# Designing a minibinder against a GTP cyclohydrolase

The starting design is a 93-residue minibinder that lays its strand alongside a strand of the target, a GTP cyclohydrolase from Lactobacillaceae. All structures and binding changes here are computed, and none has been measured.

Target: MFENNRNRFATYGVIAQIPGELIDQVWSIIDNNLQGIFPLGQTLAFQLTNHNGTISYDYIQDNDVVASFDTDFPSDPGYPDLLLAYDDGENQTILLPDEANNN

Starting design: SPSEEAAKAVIAELREKVKGKSADEAADIFFDGMIENYELFAPVRQYFIVDVSGKSPRDDLEASLKQLKKQAKKEPDNEIIAALIKLIESILN

Predicted complex (target, then binder):
């Protein structure tokens, strides 16, 4: 899952709320820090936290923070608390939790 | 339902707005309309995707159409999905 050999997307809702640098950072974390280290399922969860004025991504697995990754990007109260990455076997997409219809 | 009727009305409005536009311009109008009505289209907004590599609005609409067509097979009676597919196909053709 999440091999960098397929098209990568974000939903229009993500693009509207989050700068492209932070979206790029999610893919960089997947490729460079998670792939080959953790077994990656179909859905990955990344918590955004304010770490001394900048964004940190917490990789969540089974409601536990498994790893954290600091960025240089400033925090903003308008950013979502959580991003999902979803691999449907064809496309890999970053989306908001309220865009993931559970039914 | 009232929300389905409101969604159909927005789709009809967007169809009028995109008349005579290029596919790229029409795709921009379409996506702007979806974000302006974000809560109304909550059940389907996951299917409107953008290539983060900076491709054209037309290419994003084609990718979104493919996703909608896959979902239409799972929900053949969903009138909103059918109306969105019809609108997007008219933009791309």
């Amino acid at each position: 899952m999440f091999e960098n050999n397929r098209n990568r997307f974000a939903t229009y809702g993500v693009i509207a709320q989050i700068p492209g640098e932070l979206i790029d950072q999610v893919w960089s974390i997947i490729d460079n820090n998670l792939q080959g280290i953790f077994p990656l399922g179909q859905t990955l969860a990344f918590q955004l936290t304010n770490h001394n004025g900048t964004i940190s991504y917490d990789y969540i697995q089974d409601n536990d923070v498994v790893a954290s990754f600091d960025t240089d990007f400033p925090s903003d109260p308008g950013y979502p608390d959580l991003l999902l990455a979803y691999d449907d076997g064809e496309n890999q997409t970053i989306l908001l939790p309220d865009e993931a219809n559970n039914n | 339902s009232p929300s389905e009727e409101a969604a159909k009305a927005v789709i009809a409005e967007l169809r009028e707005k995109v008349k005579g536009k290029s596919a790229d311009e029409a795709a921009d109008i379409f996506f702007d309309g979806m974000i302006e009505n974000y809560e109304l289209f909550a059940p389907v907004r996951q299917y409107f995707i953008v290539d983060v590599s900076g491709k054209s609005p037309r290419d994003d609409l084609e990718a979104s159409l493919k996703q909608l067509k896959k979902q239409a097979k799972k929900e053949p009676d969903n009138e909103i999905i059918a109306a969105l597919i019809k609108l997007i196909e008219s933009i791309l053709n």

Binder Phe48 and Val50 make backbone hydrogen bonds with target Tyr12 and Ala10. The binder's second helix covers target Tyr12, binder Tyr38 and Gln46 hydrogen-bond to target Glu99, and lysines on the third helix pair with target Asp88 and Glu90.

## The strand and its flanks

Problem: Binder Phe31 rests on target Tyr12, and binder Ile49 on target Phe9 and Thr11. Would F31W with I49Y make predicted binding worse or better?

Solution: Worse. The candidate cannot be placed reliably; perhaps one or both larger rings crowd the interface.

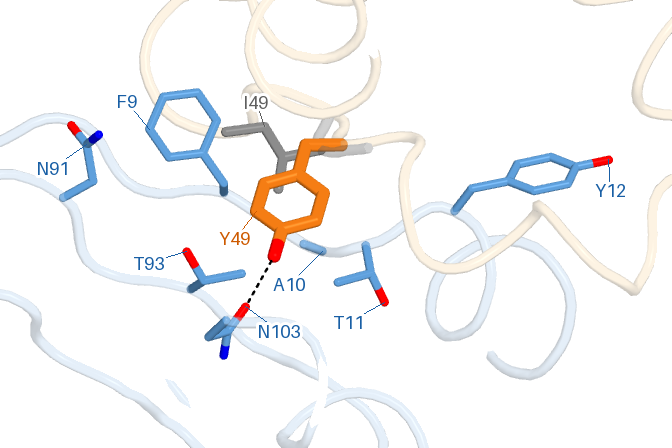
I49Y near target Phe9 and Thr11, with the old side chain gray, the new one orange and target residues blue. Only one of the repeated predictions is pictured each time, with dashes for its possible hydrogen bonds; the discussion ignores those that don't recur across predictions.

Problem: Binder Gln46 hydrogen-bonds to target Glu99's backbone, while binder Ile49 and Asp51 touch target Phe9. What's the verdict on Q46R, I49P and D51P?

Solution: Unfavourable, with weaker predicted binding and an uncertain pose. Proline lacks an amide hydrogen and restricts the backbone, so it may distort the strand.

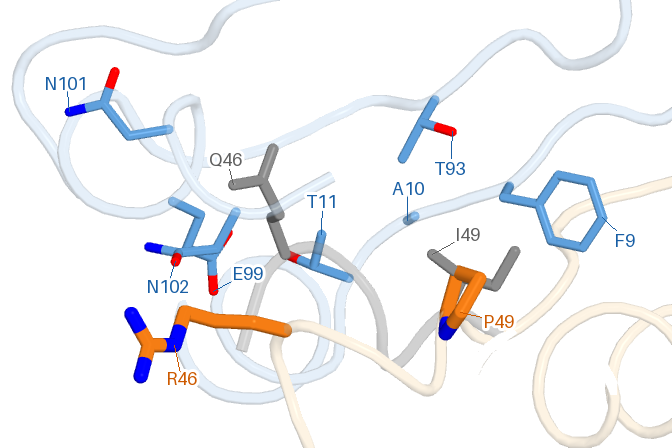
Q46R and I49P near target Phe9, Thr11 and Glu99.

Problem: Binder Gln67 grazes target Asp88 and Asn91, and binder Lys70 forms salt bridges with target Asp88 and Glu90. Could Q67K with K70R weaken the interaction?

Solution: Yes, it is predicted to. No dependable contacts emerge, but extra positive charge alone seems insufficient at this acidic loop.

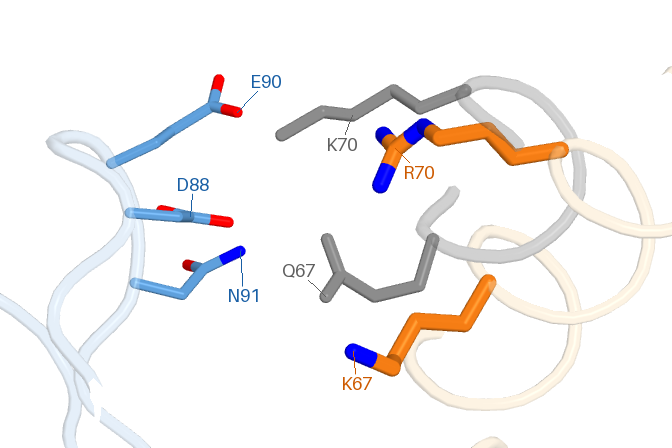
K70R and Q67K near target Asp88, Glu90 and Asn91.

Problem: Binder Phe31 touches target Tyr12, and binder Val52, just past the strand, touches target Phe9. Is F31Y with V52I better, worse or a tie?

Solution: Better, by prediction, and it becomes the running best. Binder Tyr31 and Ile52 keep those contacts, and Ile52 adds packing and a backbone hydrogen bond with target Arg8. Longer strand pairing may explain the gain, though neither mutation is isolated.

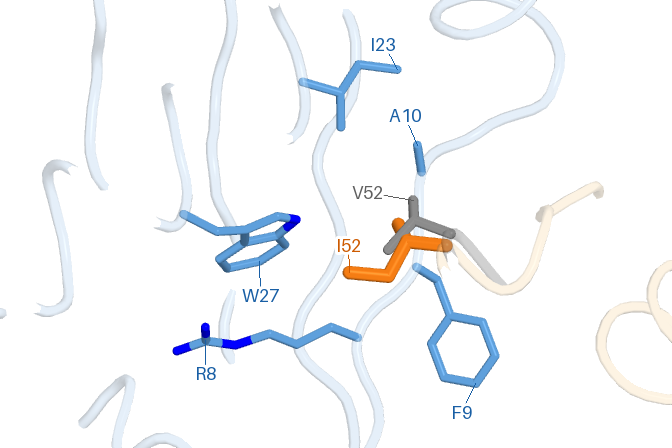
V52I near target Arg8, Phe9 and Trp27.

Problem: Binder Arg45 touches target Glu99, binder Ile49 target Phe9 and Thr11, and binder Val50 target Ala10, Tyr12 and Ile15. Do R45V, I49A and V50I leave affinity intact?

Solution: No, predicted affinity drops. The placement is unclear; alanine may give up strand packing, but any of the three could be responsible.

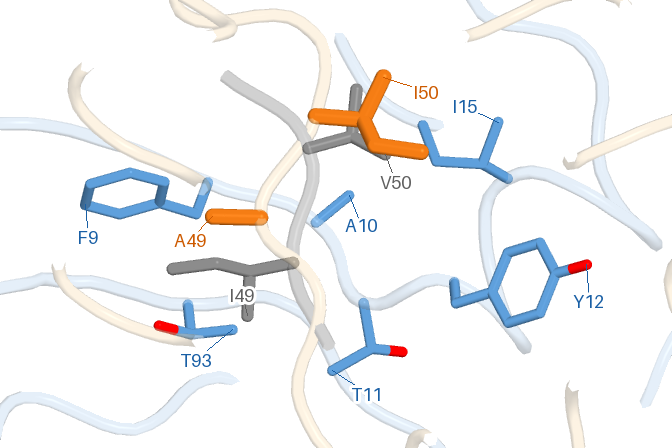
V50I and I49A near target Phe9, Tyr12 and Ile15.

## The helices and connecting loops

Problem: Binder Ile35, on the second helix, leans on target Tyr12. Is I35V going to bind worse?

Solution: Yes, far worse in the prediction, with no trustworthy pose. Valine is only one carbon smaller, suggesting that reach matters here.

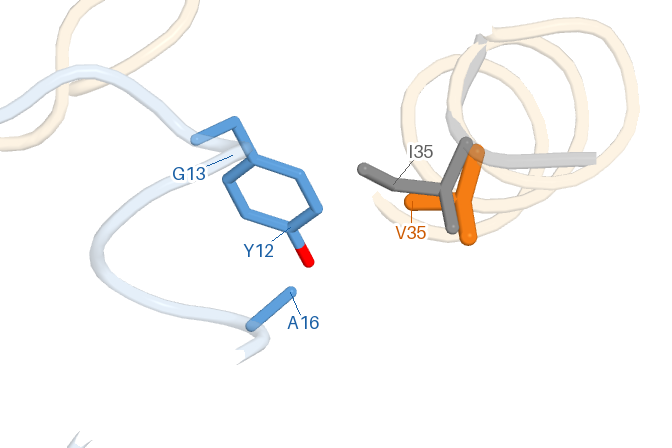
I35V, laid onto the earlier design's pose, near target Tyr12 and Ala16.

Problem: Binder Ile52 holds target Arg8 and Phe9, binder Ala63 touches that same Phe9, and binder Lys70 pairs with target Asp88 and Glu90. Would I52L, A63M and K70M make binding worse or better?

Solution: Far worse, as modelled, and the arrangement is uncertain. Methionine cannot form salt bridges, and the new shapes may also fit poorly around target Phe9.

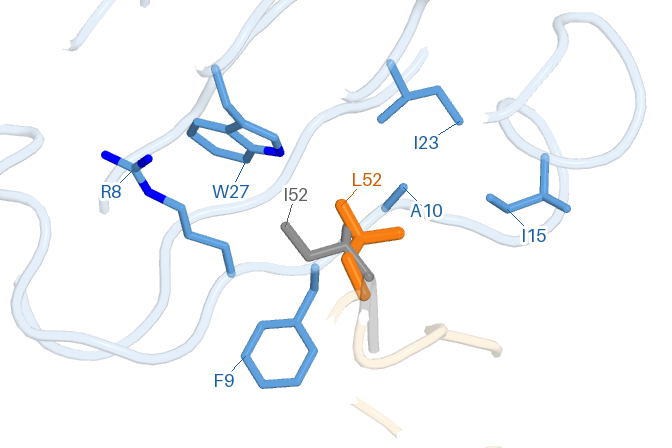
I52L near target Arg8, Phe9 and Trp27.

Problem: Binder Ala6, on the first helix, has no lasting target contact, while binder Tyr31 meets target Tyr12. What's the verdict on A6E with Y31L?

Solution: Unfavourable, with weaker computed binding. There is no reliable structure to explain why.

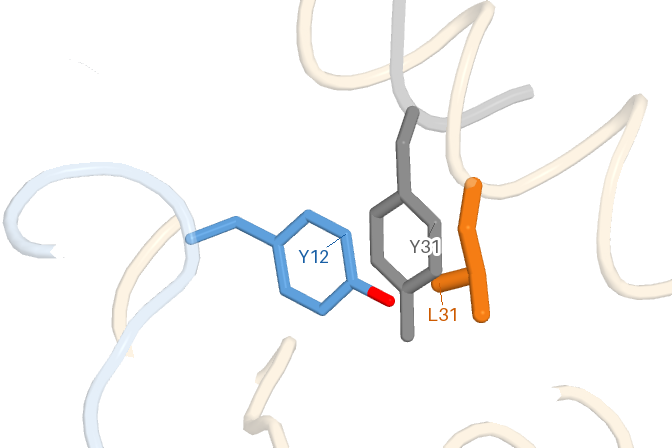
Y31L beside target Tyr12.

Problem: Binder Arg45, in the loop before the strand, lies against target Glu99. Could R45Q weaken the interaction?

Solution: Unlikely; predicted binding stays similar, and the running best stands. Binder Gln45 only brushes target Glu99, so the positive charge seems dispensable.

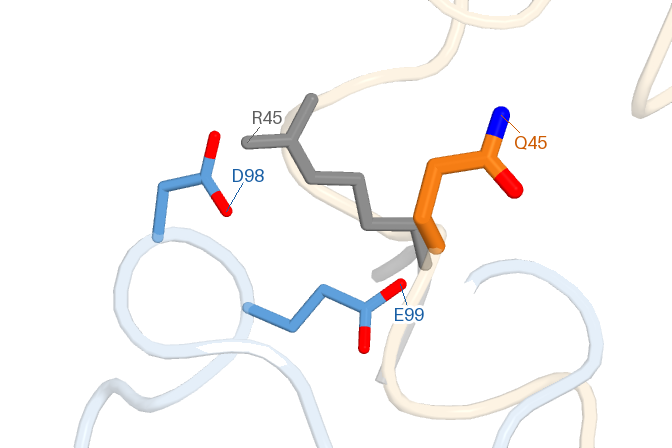
R45Q near target Asp98 and Glu99.

Problem: Binder Ser53, in the loop after the strand, makes no regular target contact. Is S53T better, worse or a tie?

Solution: Worse, by prediction. The pose is unsettled, and contacts offer no explanation.

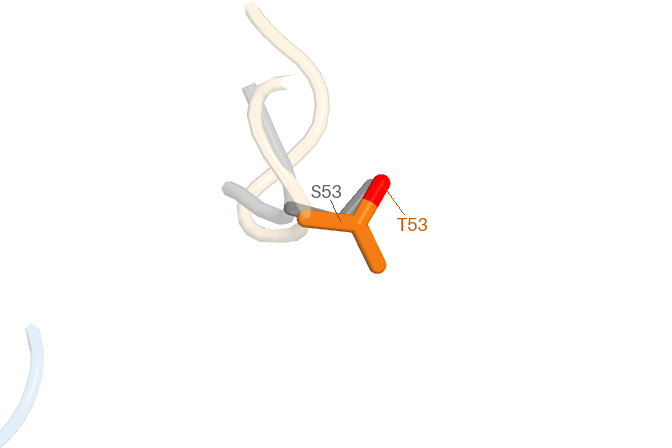
S53T, with no target residue close enough to draw.

Problem: Binder Tyr31 sits against target Tyr12. Does Y31L alone leave affinity intact?

Solution: No, computed affinity drops, and the docking is doubtful. In this sequence context, leucine may not replace the ring's packing.

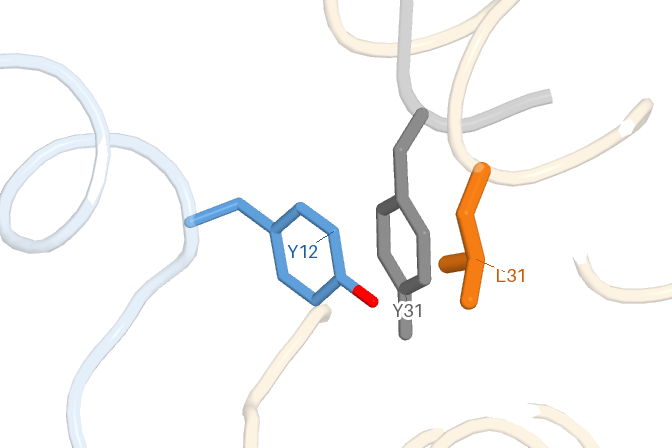
Y31L beside target Tyr12.

Problem: Binder Asp51, on the strand, touches target Phe9. Is D51E going to bind worse?

Solution: Yes, it is expected to. Its contacts cannot be read with confidence, but the unchanged charge points to length or shape.

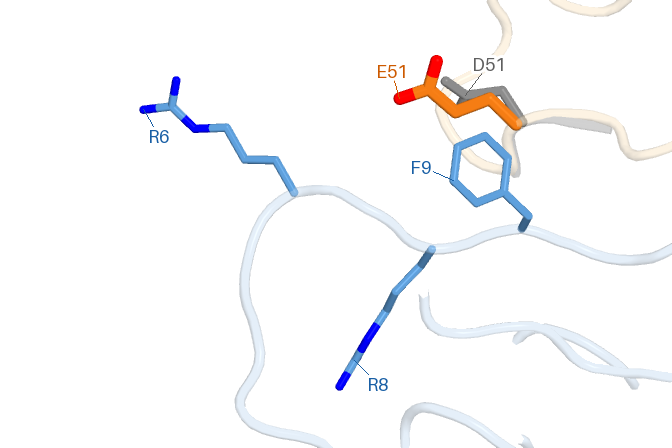
D51E near target Arg6, Arg8 and Phe9.

Problem: Binder Tyr31 touches target Tyr12, binder Arg45 touches target Glu99, and binder Ser53 has no steady partner. Would Y31L, R45Q and S53T together make binding worse or better?

Solution: Far better, as modelled, and all three enter the running best. Binder Leu31 stays on target Tyr12, now joined by binder Phe30, Met34 and Phe48. Binder Gln45 skims target Thr11 and Glu99, while binder Thr53 remains unengaged. Singly, two of these mutations lose and one ties, so the benefit depends on combination, perhaps through repacking around the target tyrosine.

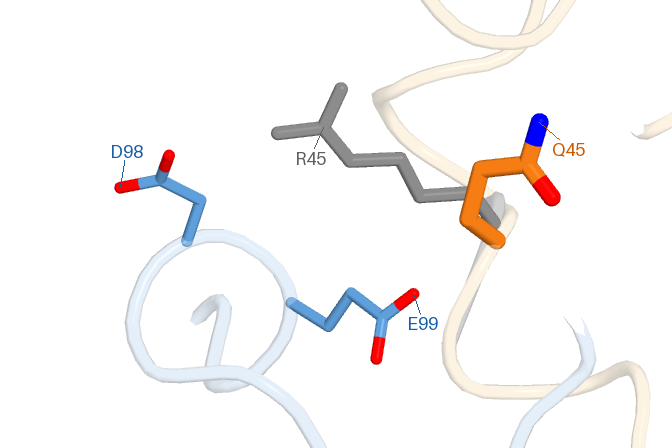
R45Q near target Asp98 and Glu99.

## The acidic loop and the strand's surroundings

Problem: Binder Lys66 forms a salt bridge with target Glu90, and binder Gln67 grazes target Asp88 and Asn91. What's the verdict on K66H with Q67I?

Solution: Unfavourable, with far weaker predicted binding. Neither new residue holds the target. Binder Tyr38 also loses target Glu99, and binder Ile49 loses target Thr11, suggesting that releasing this edge disturbs the wider interface.

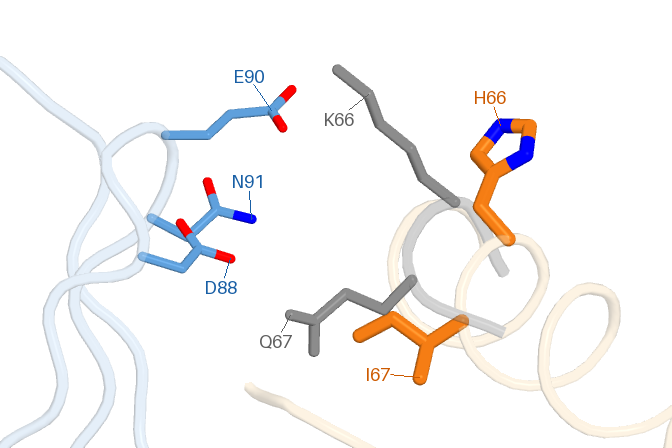
Q67I and K66H near target Asp88, Glu90 and Asn91.

Problem: Binder Pro43, in the loop before the strand, has no persistent target contact. Could P43M weaken the interaction?

Solution: Yes, the predicted loss is large, and no clear pose emerges. Contacts do not explain it; proline's rigidity may help shape the loop.

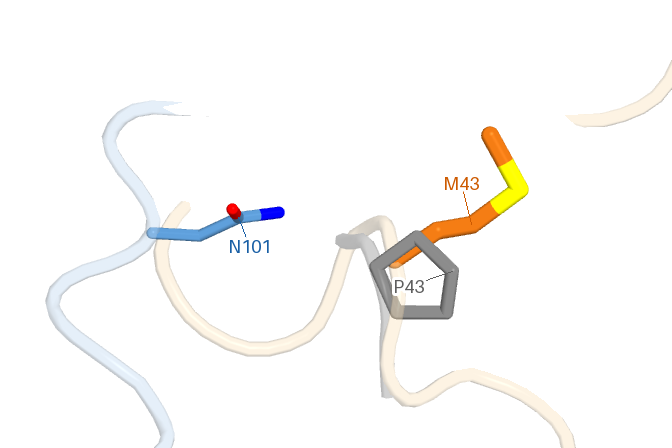
P43M, laid onto the earlier design's pose, near target Asn101.

Problem: Binder Phe48 meets target Tyr12 through both packing and backbone hydrogen bonding. Is F48I better, worse or a tie?

Solution: Far worse, by prediction, with no secure placement. Isoleucine generally suits strands, so the missing aromatic ring is the likelier cause.

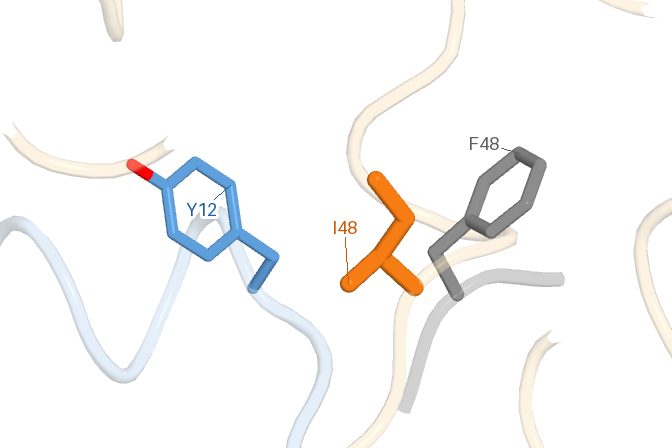
F48I beside target Tyr12.

Problem: Binder Asp59, on the third helix, makes no consistent target contact. Does D59E leave affinity unchanged?

Solution: No, predicted affinity increases, and this becomes the running best. Binder Glu59 has no steady target partner either, so contacts cannot explain the gain. Glutamate's greater preference for helices might.

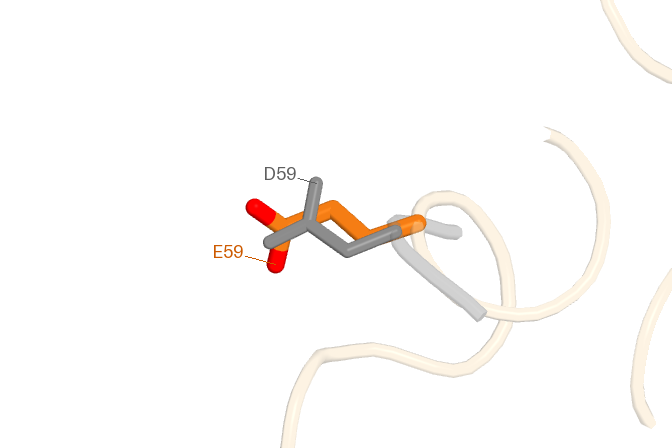
D59E, with no target residue close enough to draw.

Problem: Binder Lys70 forms a salt bridge with target Glu90. Is K70H going to bind worse?

Solution: Yes, as computed. Binder His70 loses the contact, although the backbone of binder Ala42 gains a hydrogen bond to target Asn102. Shorter and mostly neutral, histidine is probably a poor partner for the acidic loop.

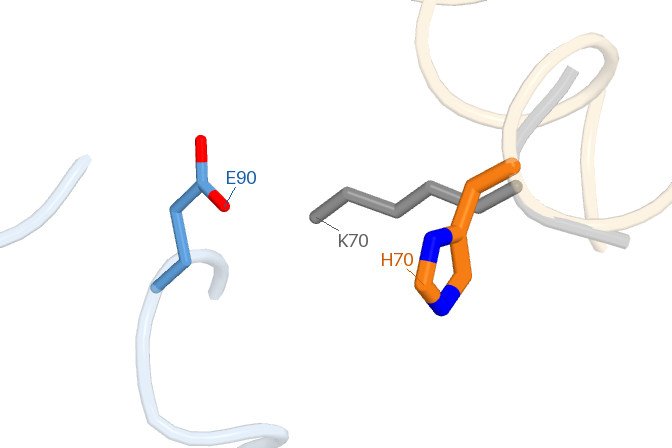
K70H near target Glu90.

Problem: Binder Gln45 touches target Glu99, binder Ile49 spans target Phe9 to Thr11, and binder Lys66 pairs with target Glu90. Would Q45L, I49V and K66N make binding worse or better?

Solution: Far worse in the prediction. Binder Leu45 moves onto target Tyr12 and Gly13, binder Val49 keeps only target Phe9, and binder Asn66 disengages. Binder Tyr38 and Gln46 lose their hydrogen bonds to target Glu99. New contacts with target Ile15, Ala16 and Asn102 apparently cannot compensate.

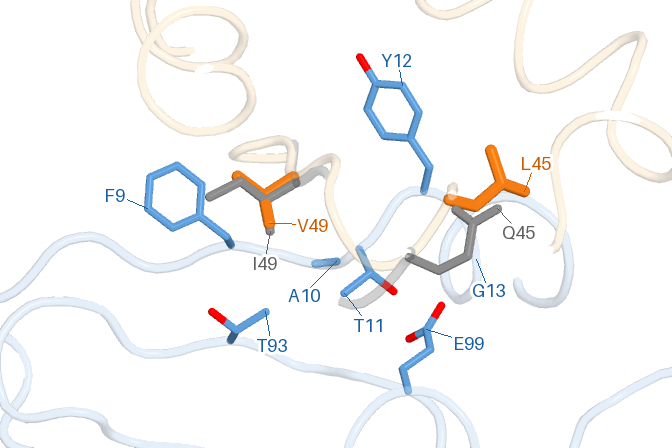
I49V and Q45L near target Phe9, Tyr12 and Glu99.

## The whole interface

The overall best carries F31L, R45Q, V52I, S53T and D59E. It is predicted to bind far better than the start, with a confidently modelled interface.

Final design: SPSEEAAKAVIAELREKVKGKSADEAADIFLDGMIENYELFAPVQQYFIVDITGKSPREDLEASLKQLKKQAKKEPDNEIIAALIKLIESILN

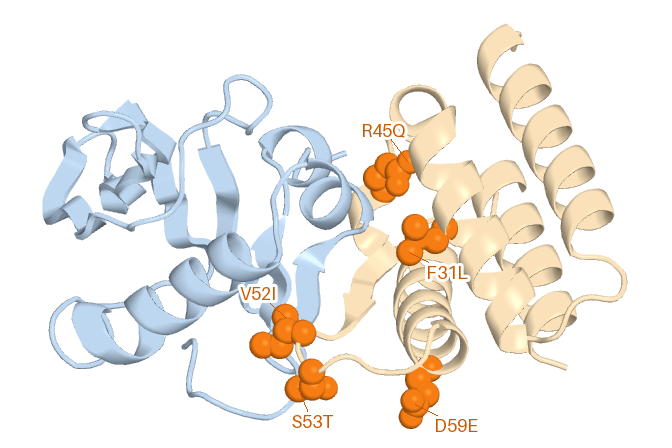
The final complex, with the target pale blue, the binder pale orange and side chains that differ from the start as orange spheres.

The predictions favor backbone pairing from binder Phe48, Val50 and Ile52 to target Tyr12, Ala10 and Arg8, with an aromatic ring at binder position 48 and isoleucines at 49 and 52. They also favor a hydrophobic cluster around target Tyr12, supplied by binder Phe30, Leu31, Met34, Ile35 and Phe48. At the edges, they favor hydrogen bonds from binder Tyr38 and Gln46 to target Glu99, and lysines at binder positions 66 and 70 facing target Glu90.

On the binder, they discourage prolines in the strand, shortening Ile35, lengthening Asp51, and replacing Pro43 or either lysine. Leu31 and Thr53 are favored here only together and alongside Gln45, so a mutation that loses alone can still belong in a better design.